# Fitting a minibinder to a NUDIX domain protein

This site poses a problem of mixed chemistry. On the target, a NUDIX domain protein from Alphaproteobacteria, β-strands expose greasy side chains and backbone groups that can form hydrogen bonds, while the neighbouring loops and helices carry charges. A 64-residue helical minibinder has to accommodate all of them.

Target sequence: MTQHYLKQVPIALRTRRKSDVRTQFAALCYRIRNDKPEFLMVTSRGTKRWIIPKGWPLDGCTPAESALQEAWEEAGVMGRVTGPSLGLFSYHKVLPQHGGLPCVAMVYPVRVKALADDYPELGQRKRKWMRRKKAAARVEEAELAQIIRAFDPKLMRL

Starting binder: DEEFTKKELKVIAKYFNKFYSSPDKNAPNLKKHARKAAKELGIKDPIAKLGIAAIMIDLFKEAQ

Predicted complex (target, then binder):
């Protein structure tokens, strides 16, 4: 497979394009404990449900850099991205003035080196380490649960 | 014109992930999964089917 083949200009939908897919970037933050992955989960601010850090693209950042920045802002994560995207999940973003906005989030693996005690969204969200089975059971999005269940730390960069 | 619905994005995400997790990350396999997404969504318009594939190509570029 050549890079050119995958970079061909998209064929436009009559009324729908990639620019109409609202995409956030998310961090699956993990550590290894007793040879098993644990995932740093956070609650959403509005609905207080368990999910992973995520946010809109940041100007001047790659998708992976955006995900890492959100992990810092939302959960105090100091770490690094350890591979390409793990996949994406769909979710419905609640907007105060209107109904929800259908979105996708592209997930990047982040190896956590340390958690800060002081960080931008301290006090606005809970953060908790969860083993694979609990983390997968606590998220509402089936695609995210499957990403967590399939996560293989042996495939990540050091 | 139209926003993607919750169902449409869920199905696109499902088939993108099936493609992306496969050992064969090539254009024929991507297009195969895009056709499956279109079928599950009941999309019969040939231009709309091609549009799903184009969206998945761009998502794959971002995932690299």

The structures and binding effects described here are computed, not measured. Each round tries one or two swaps on the template, meaning the best design so far, and is judged against it.

## Round 1: p.Lys6Met

Binder Lys6, in helix 1, only grazes target His92 and Pro102. Would p.Lys6Met hurt the binder's grip?

Prediction: No, it would improve it, and the swap joins the template.

Met6 lies against target Ser90, Tyr91, His92 and Pro102, a patch that probably suits its uncharged chain better than lysine's positive tip. Binder Glu62 also gains contact with target Phe25, though Lys10 loses its salt bridge to target Glu143.

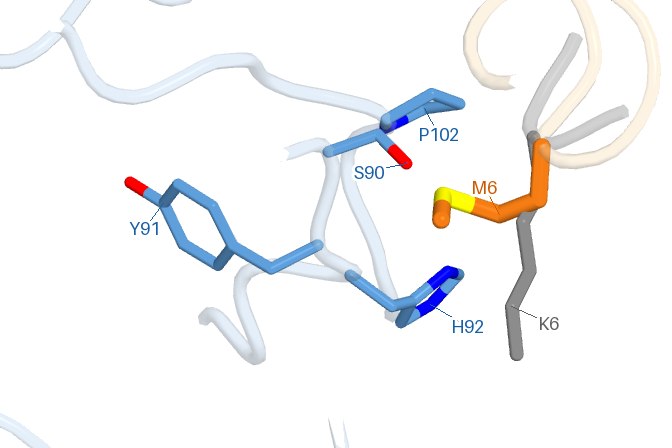
The p.Lys6Met swap near target Ser90, Tyr91, His92 and Pro102, with the old side chain gray, the new one orange and target residues blue. Throughout, dashed lines are the polar contacts of just the one model drawn; a bond that most other predictions lack is treated as absent in the text.

## Round 2: p.Met56Phe and p.Leu59Phe

In binder helix 3, Met56 has no lasting target contact, while Leu59 rests on target Leu88 and Met106. Does putting phenylalanine at both reduce affinity?

Prediction: No, it raises it. Both swaps are carried forward.

Phe59 keeps leucine's partners and adds target Val21 and Val104, so its ring plausibly fills this hydrophobic patch better. Phe56 makes no steady target contact, but it could act through the fold, so neither swap gets sole credit.

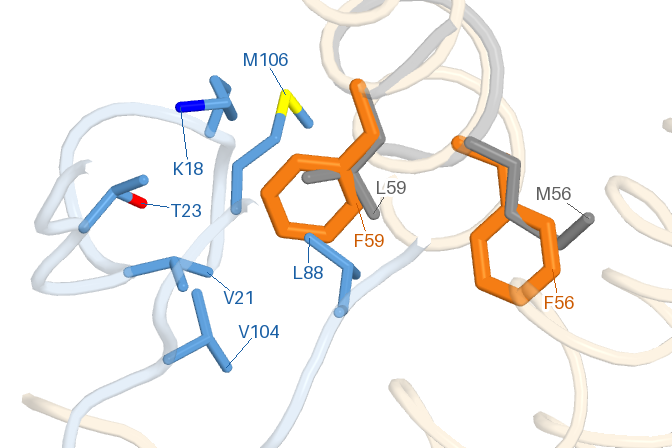
The p.Leu59Phe and p.Met56Phe swaps, with target Val21, Leu88, Val104 and Met106.

## Round 3: p.Thr5Ile and p.Asp58Leu

Binder Thr5, in the opening loop, brushes target Pro102, and Asp58 in helix 3 has no regular partner. How does binding shift, if at all, with p.Thr5Ile and p.Asp58Leu?

Prediction: It shifts downward, so the template stays.

Ile5 meets target Ser19 and Pro102, while Leu58 finds no partner. The binder repositions: Phe4 and Ile55 leave target Val21, and Glu3 loses its salt bridge to target Arg22. These losses likely outweigh the new contacts.

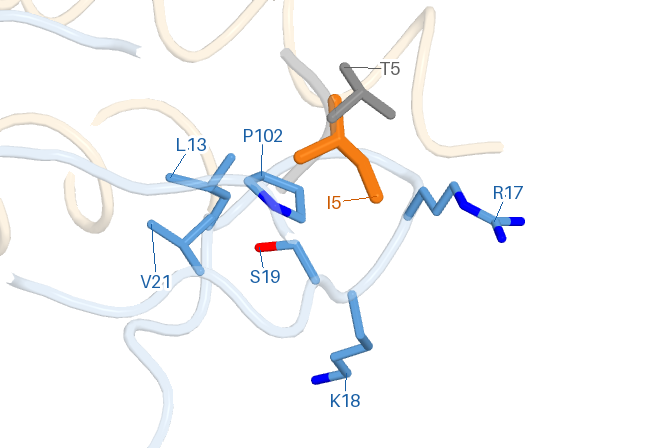
The p.Thr5Ile swap with target Ser19, Val21 and Pro102.

## Round 4: p.Leu9Pro and p.Asp58Val

Binder Leu9, in helix 1, sits against target Val21, Pro102, Cys103 and Val104, while Asp58 is unengaged. Would p.Leu9Pro with p.Asp58Val loosen the grip?

Prediction: Yes, it would weaken binding. Neither swap is kept.

Pro9 retains only target Val21 and Pro102, Val58 has no steady partner, and the binder moves. Proline is short and lacks the backbone NH a helix needs, making it the likelier cause, though it is not tested alone.

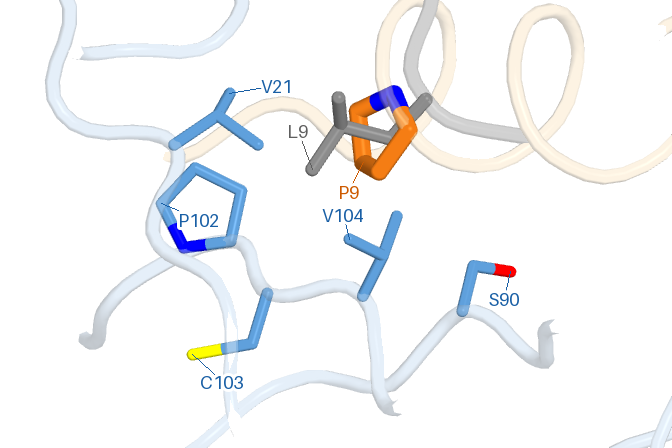
The p.Leu9Pro swap with target Val21, Pro102, Cys103 and Val104.

## Round 5: p.Phe16Leu and p.Phe59Ile

Binder Phe16, in helix 1, touches target Leu88, and Phe59 spans target Val21, Leu88, Val104 and Met106. Do p.Phe16Leu and p.Phe59Ile reduce affinity?

Prediction: Yes, they reduce it, and both are dropped.

Leu16 still reaches target Leu88, but Ile59 contacts only target Ile11. As the binder shifts, Tyr20 loses its hydrogen bond to the backbone of target Ser85. Vacating the hydrophobic patch may be the main cost.

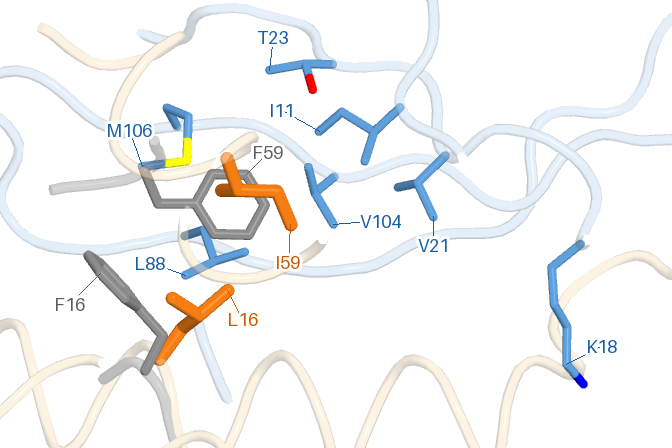
The p.Phe59Ile and p.Phe16Leu swaps with target Ile11, Val21, Leu88, Val104 and Met106.

## Round 6: p.Phe16Lys

The ring of binder Phe16 leans on target Leu88. What happens to binding with p.Phe16Lys?

Prediction: It falls sharply. The template keeps Phe16.

No reliable bound arrangement emerges, so there are no new contacts to read. A charge may be poorly tolerated beside the target's leucine, or the ring may help hold the binder's own helices together.

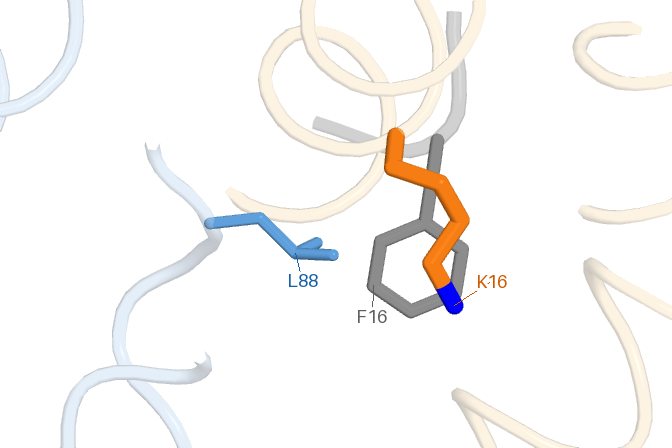
The p.Phe16Lys swap with target Leu88.

## Round 7: p.Met6Pro and p.Phe59Leu

Binder Met6 covers target Ser90, Tyr91, His92 and Pro102, and Phe59 fills the patch around target Val104. Would p.Met6Pro with p.Phe59Leu hurt the grip?

Prediction: Yes, it would weaken binding, so the template stands.

Pro6 gives up target Ser90 and Tyr91, and Leu59 gives up target Val21 and Val104. The salt bridge from binder Lys10 to target Glu143 returns, but apparently cannot offset the thinner packing.

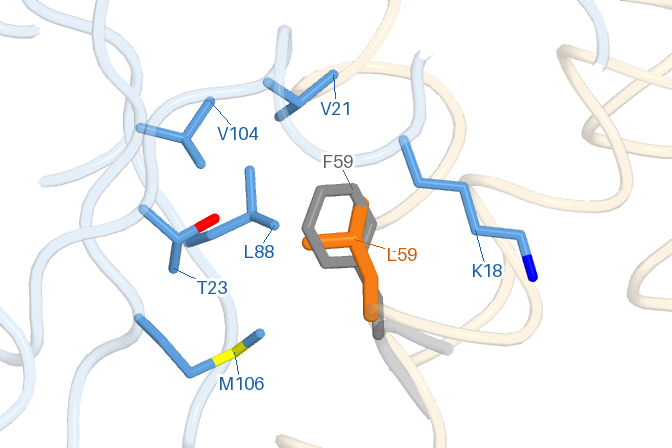
The p.Phe59Leu swap with target Val21, Leu88, Val104 and Met106.

## Round 8: p.Asp58Ala

Binder Asp58 makes no persistent contact with the target. Does p.Asp58Ala reduce affinity?

Prediction: No, it leaves it about as is, and the swap is not adopted.

Ala58 has no partner either. The acid seems dispensable here, which hints that the swaps at positions 5 and 9 mattered more in rounds 3 and 4.

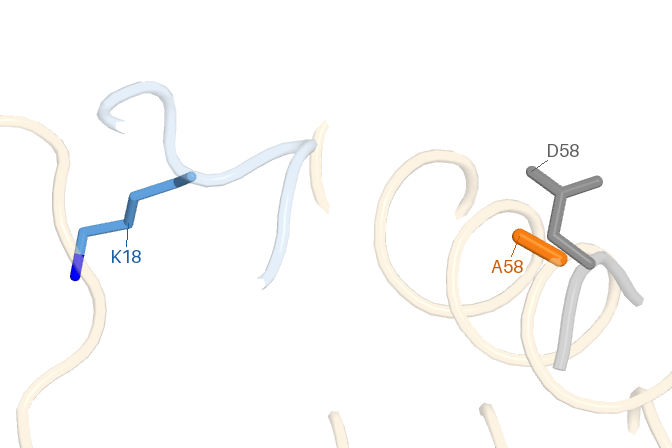
The p.Asp58Ala swap with target Lys18.

## Round 9: p.Ala13Asn

Binder Ala13, in helix 1, lightly touches target Leu88, Ser90 and Glu143. Which way, if any, does binding move with p.Ala13Asn?

Prediction: It moves downward. Alanine stays.

Asn13 presses on target Leu88 and Glu143 and hydrogen-bonds to the latter, so the contacts do not explain the decline. Asparagine's weaker taste for helices, or the cost of stripping water from its amide, may be responsible.

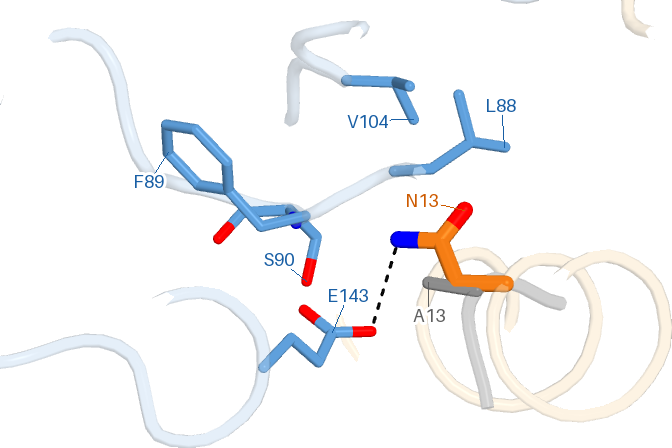
The p.Ala13Asn swap with target Leu88, Ser90 and Glu143.

## Round 10: p.Asn17Leu

Binder Asn17, in helix 1, hydrogen-bonds to the backbone of target Leu88. Would p.Asn17Leu hurt the grip?

Prediction: Yes, it would weaken binding greatly. The swap is discarded.

Leu17 settles against target Glu143, Gln146 and Ile147, and binder Glu62 loses touch with target Pro63. Leucine's side chain cannot hydrogen-bond, so it probably leaves a polar group on the target strand unsatisfied.

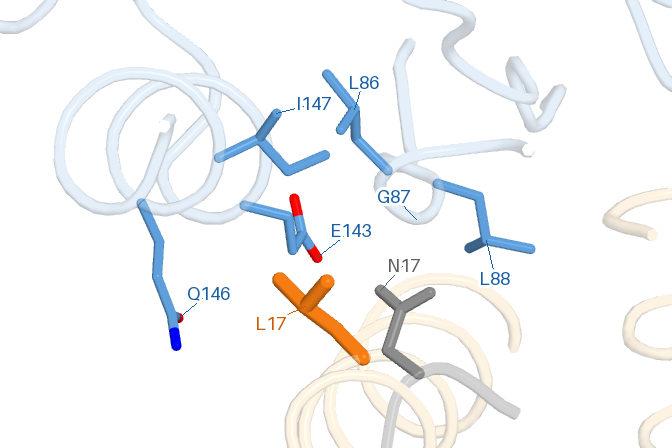
The p.Asn17Leu swap with target Leu88, Glu143, Gln146 and Ile147.

## Round 11: p.Phe4Tyr and p.Phe16Tyr

Binder Phe4, in the opening loop, rests on target Val21, and Phe16 on target Leu88. Does tyrosine at both positions reduce affinity?

Prediction: No, it leaves it roughly unchanged. The template keeps both phenylalanines.

Both tyrosines hold the old contacts, and Tyr4 adds target Leu13, while binder Ala63 slips off target Met106. The rings seem to do the same work with or without a hydroxyl.

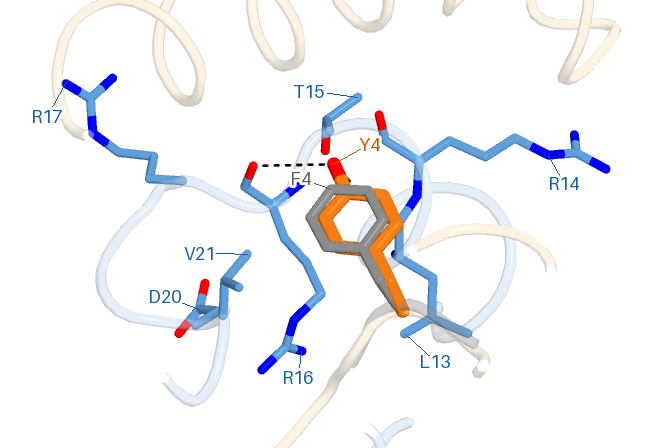
The p.Phe4Tyr swap with target Leu13 and Val21.

## Round 12: p.Ile55Val

Binder Ile55, in helix 3, contacts target Val21. How does binding shift, if at all, with p.Ile55Val?

Prediction: It doesn't shift appreciably, so isoleucine remains.

Val55 still meets target Val21 and also touches target Ser19. A slightly smaller branched side chain appears sufficient.

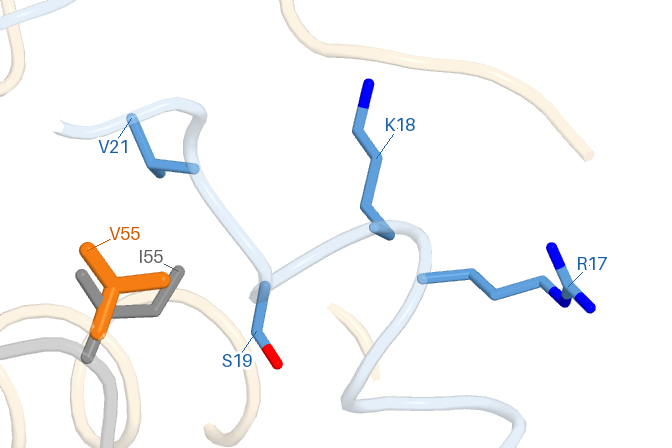
The p.Ile55Val swap with target Ser19 and Val21.

## Round 13: p.Leu9Phe and p.Phe59Tyr

Binder Leu9 and Phe59 both touch target Val21 and Val104, with Leu9 extending toward target Pro102 and Phe59 toward target Met106. Would p.Leu9Phe with p.Phe59Tyr hurt the grip?

Prediction: Yes, it would weaken binding severely. Neither is retained.

Both new residues lose target Val21, although Tyr59 gains target Ile11 and a hydrogen bond to target Thr23. The added bulk may crowd their shared patch, but the blame cannot be divided.

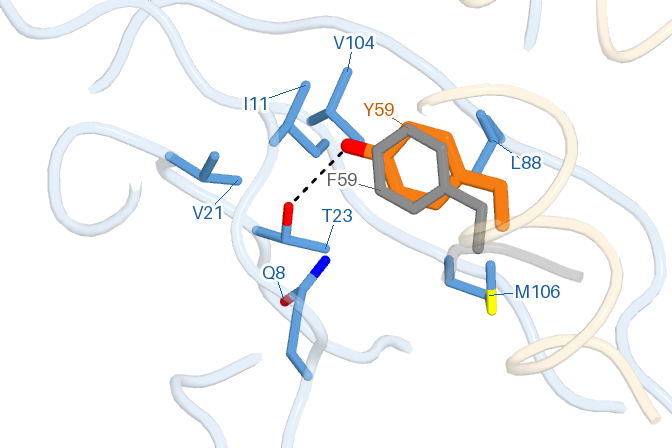
The p.Phe59Tyr swap with target Ile11, Val21, Thr23, Leu88, Val104 and Met106.

## Round 14: p.Met6Glu

Binder Met6 lies across target Ser90, Tyr91, His92 and Pro102. Does p.Met6Glu reduce affinity?

Prediction: No, it stays about level, and methionine is kept.

Glu6 contacts only target His92, but hydrogen-bonds to it. That bond may compensate for the lost packing, so this position need not be hydrophobic.

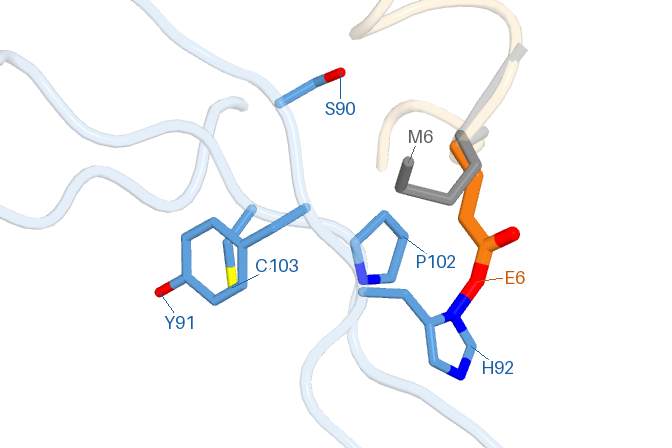
The p.Met6Glu swap with target Ser90, Tyr91, His92 and Pro102.

## Round 15: p.Ile43Phe

Binder Ile43, in a loop before helix 3, has no consistent target contact. How does binding respond to p.Ile43Phe?

Prediction: It shifts upward, and the swap enters the template.

Phe43 reaches target Arg16, which binder Ile55 now touches too. Aromatic rings pair well with arginine's flat, positive head, so this probably extends the interface along the target's loop.

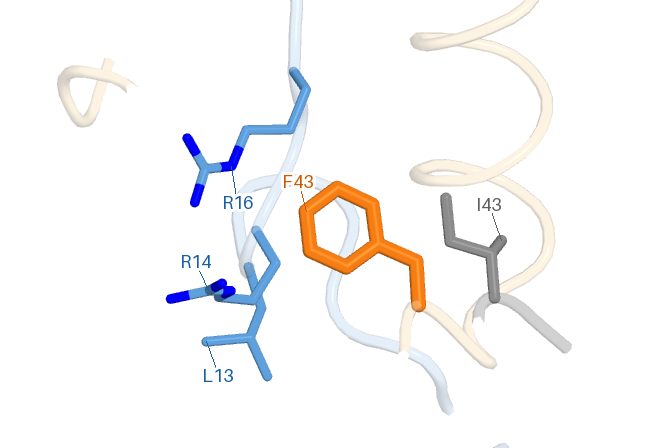
The p.Ile43Phe swap with target Leu13, Arg14 and Arg16.

## Round 16: p.Met6Lys and p.Phe59Leu

Binder Met6 still covers the patch around target His92, and Phe59 now touches target Lys18 as well as Val21, Leu88, Val104 and Met106. Would p.Met6Lys with p.Phe59Leu hurt the grip?

Prediction: Yes, it would weaken binding by a wide margin. The template is unchanged.

Lys6 holds only target His92, and Leu59 only target Leu88 and Met106. The binder shifts, and target Arg16 loses binder Phe4, Glu8 and Phe43. The loop contacts seem to depend on good packing over the strands.

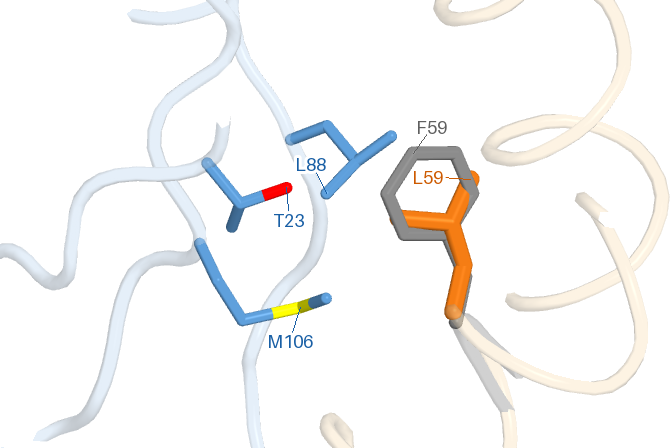
The p.Phe59Leu swap with target Thr23, Leu88 and Met106, the old binder being overlaid on the new pose.

## Round 17: p.Phe4Met and p.Gly51Gln

Binder Phe4 now lies against target Arg16, Asp20 and Val21, while Gly51 in helix 3 skims target Arg16. Do p.Phe4Met and p.Gly51Gln reduce affinity?

Prediction: Yes, they reduce it, and both are left out.

Met4 loses target Asp20, and Gln51 presses on target Arg16. Binder Glu8 loses its salt bridge to that arginine, and Ile55 leaves target Val21. Either the missing ring or the added bulk could unsettle this corner.

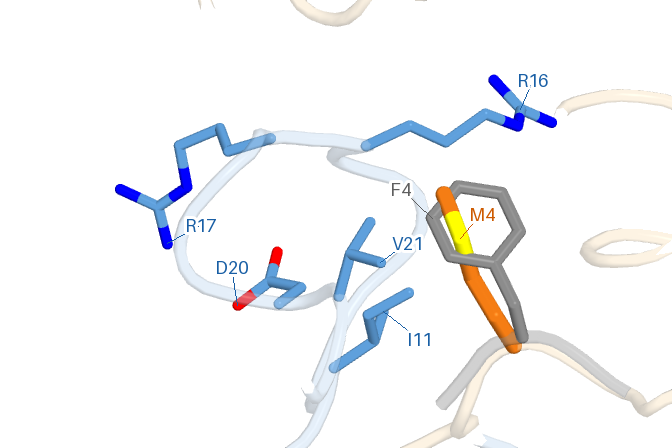
The p.Phe4Met swap with target Arg16, Asp20 and Val21.

## The overall best design

The round 15 template is the best design, carrying p.Lys6Met, p.Ile43Phe, p.Met56Phe and p.Leu59Phe. It is predicted to bind far better than the start, with a confidently modelled interface.

Final binder: DEEFTMKELKVIAKYFNKFYSSPDKNAPNLKKHARKAAKELGFKDPIAKLGIAAIFIDFFKEAQ

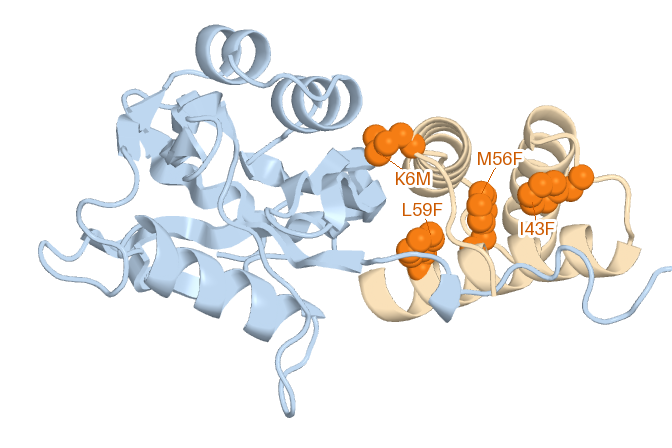
The final complex, with the target pale blue, the binder pale orange and side chains that differ from the start as orange spheres.

## What this target wants

The predictions favor a well-fitted hydrophobic center over target Val21, Leu88, Val104 and Met106. On the binder, that means leucine at 9, an aromatic ring at 16, isoleucine or valine at 55, and phenylalanine at 59, which is only ever tested as a gain alongside Phe56.

Around that center, they favor binder Asn17 bonding to the backbone of target Leu88, a small alanine at 13, methionine or glutamate at 6 beside target His92, and rings at 4 and 43 against the loop bearing target Arg16. Binder Tyr20, Glu62 and Ala63 also hydrogen-bond to the target's backbone in the model, and Glu3, Glu8 and Glu62 pair with target Arg22, Arg16 and Lys18, though none of these binder positions is varied.

The predictions argue most clearly against binder Lys16 and Leu17, and also against Asn13 and Lys6. Proline at 6 or 9 and every replacement for Phe59 fare poorly too, though always in paired swaps. An extra hydrogen bond or greasy contact is not enough by itself: the favored designs add contacts while keeping the central packing and backbone hydrogen bonds in place.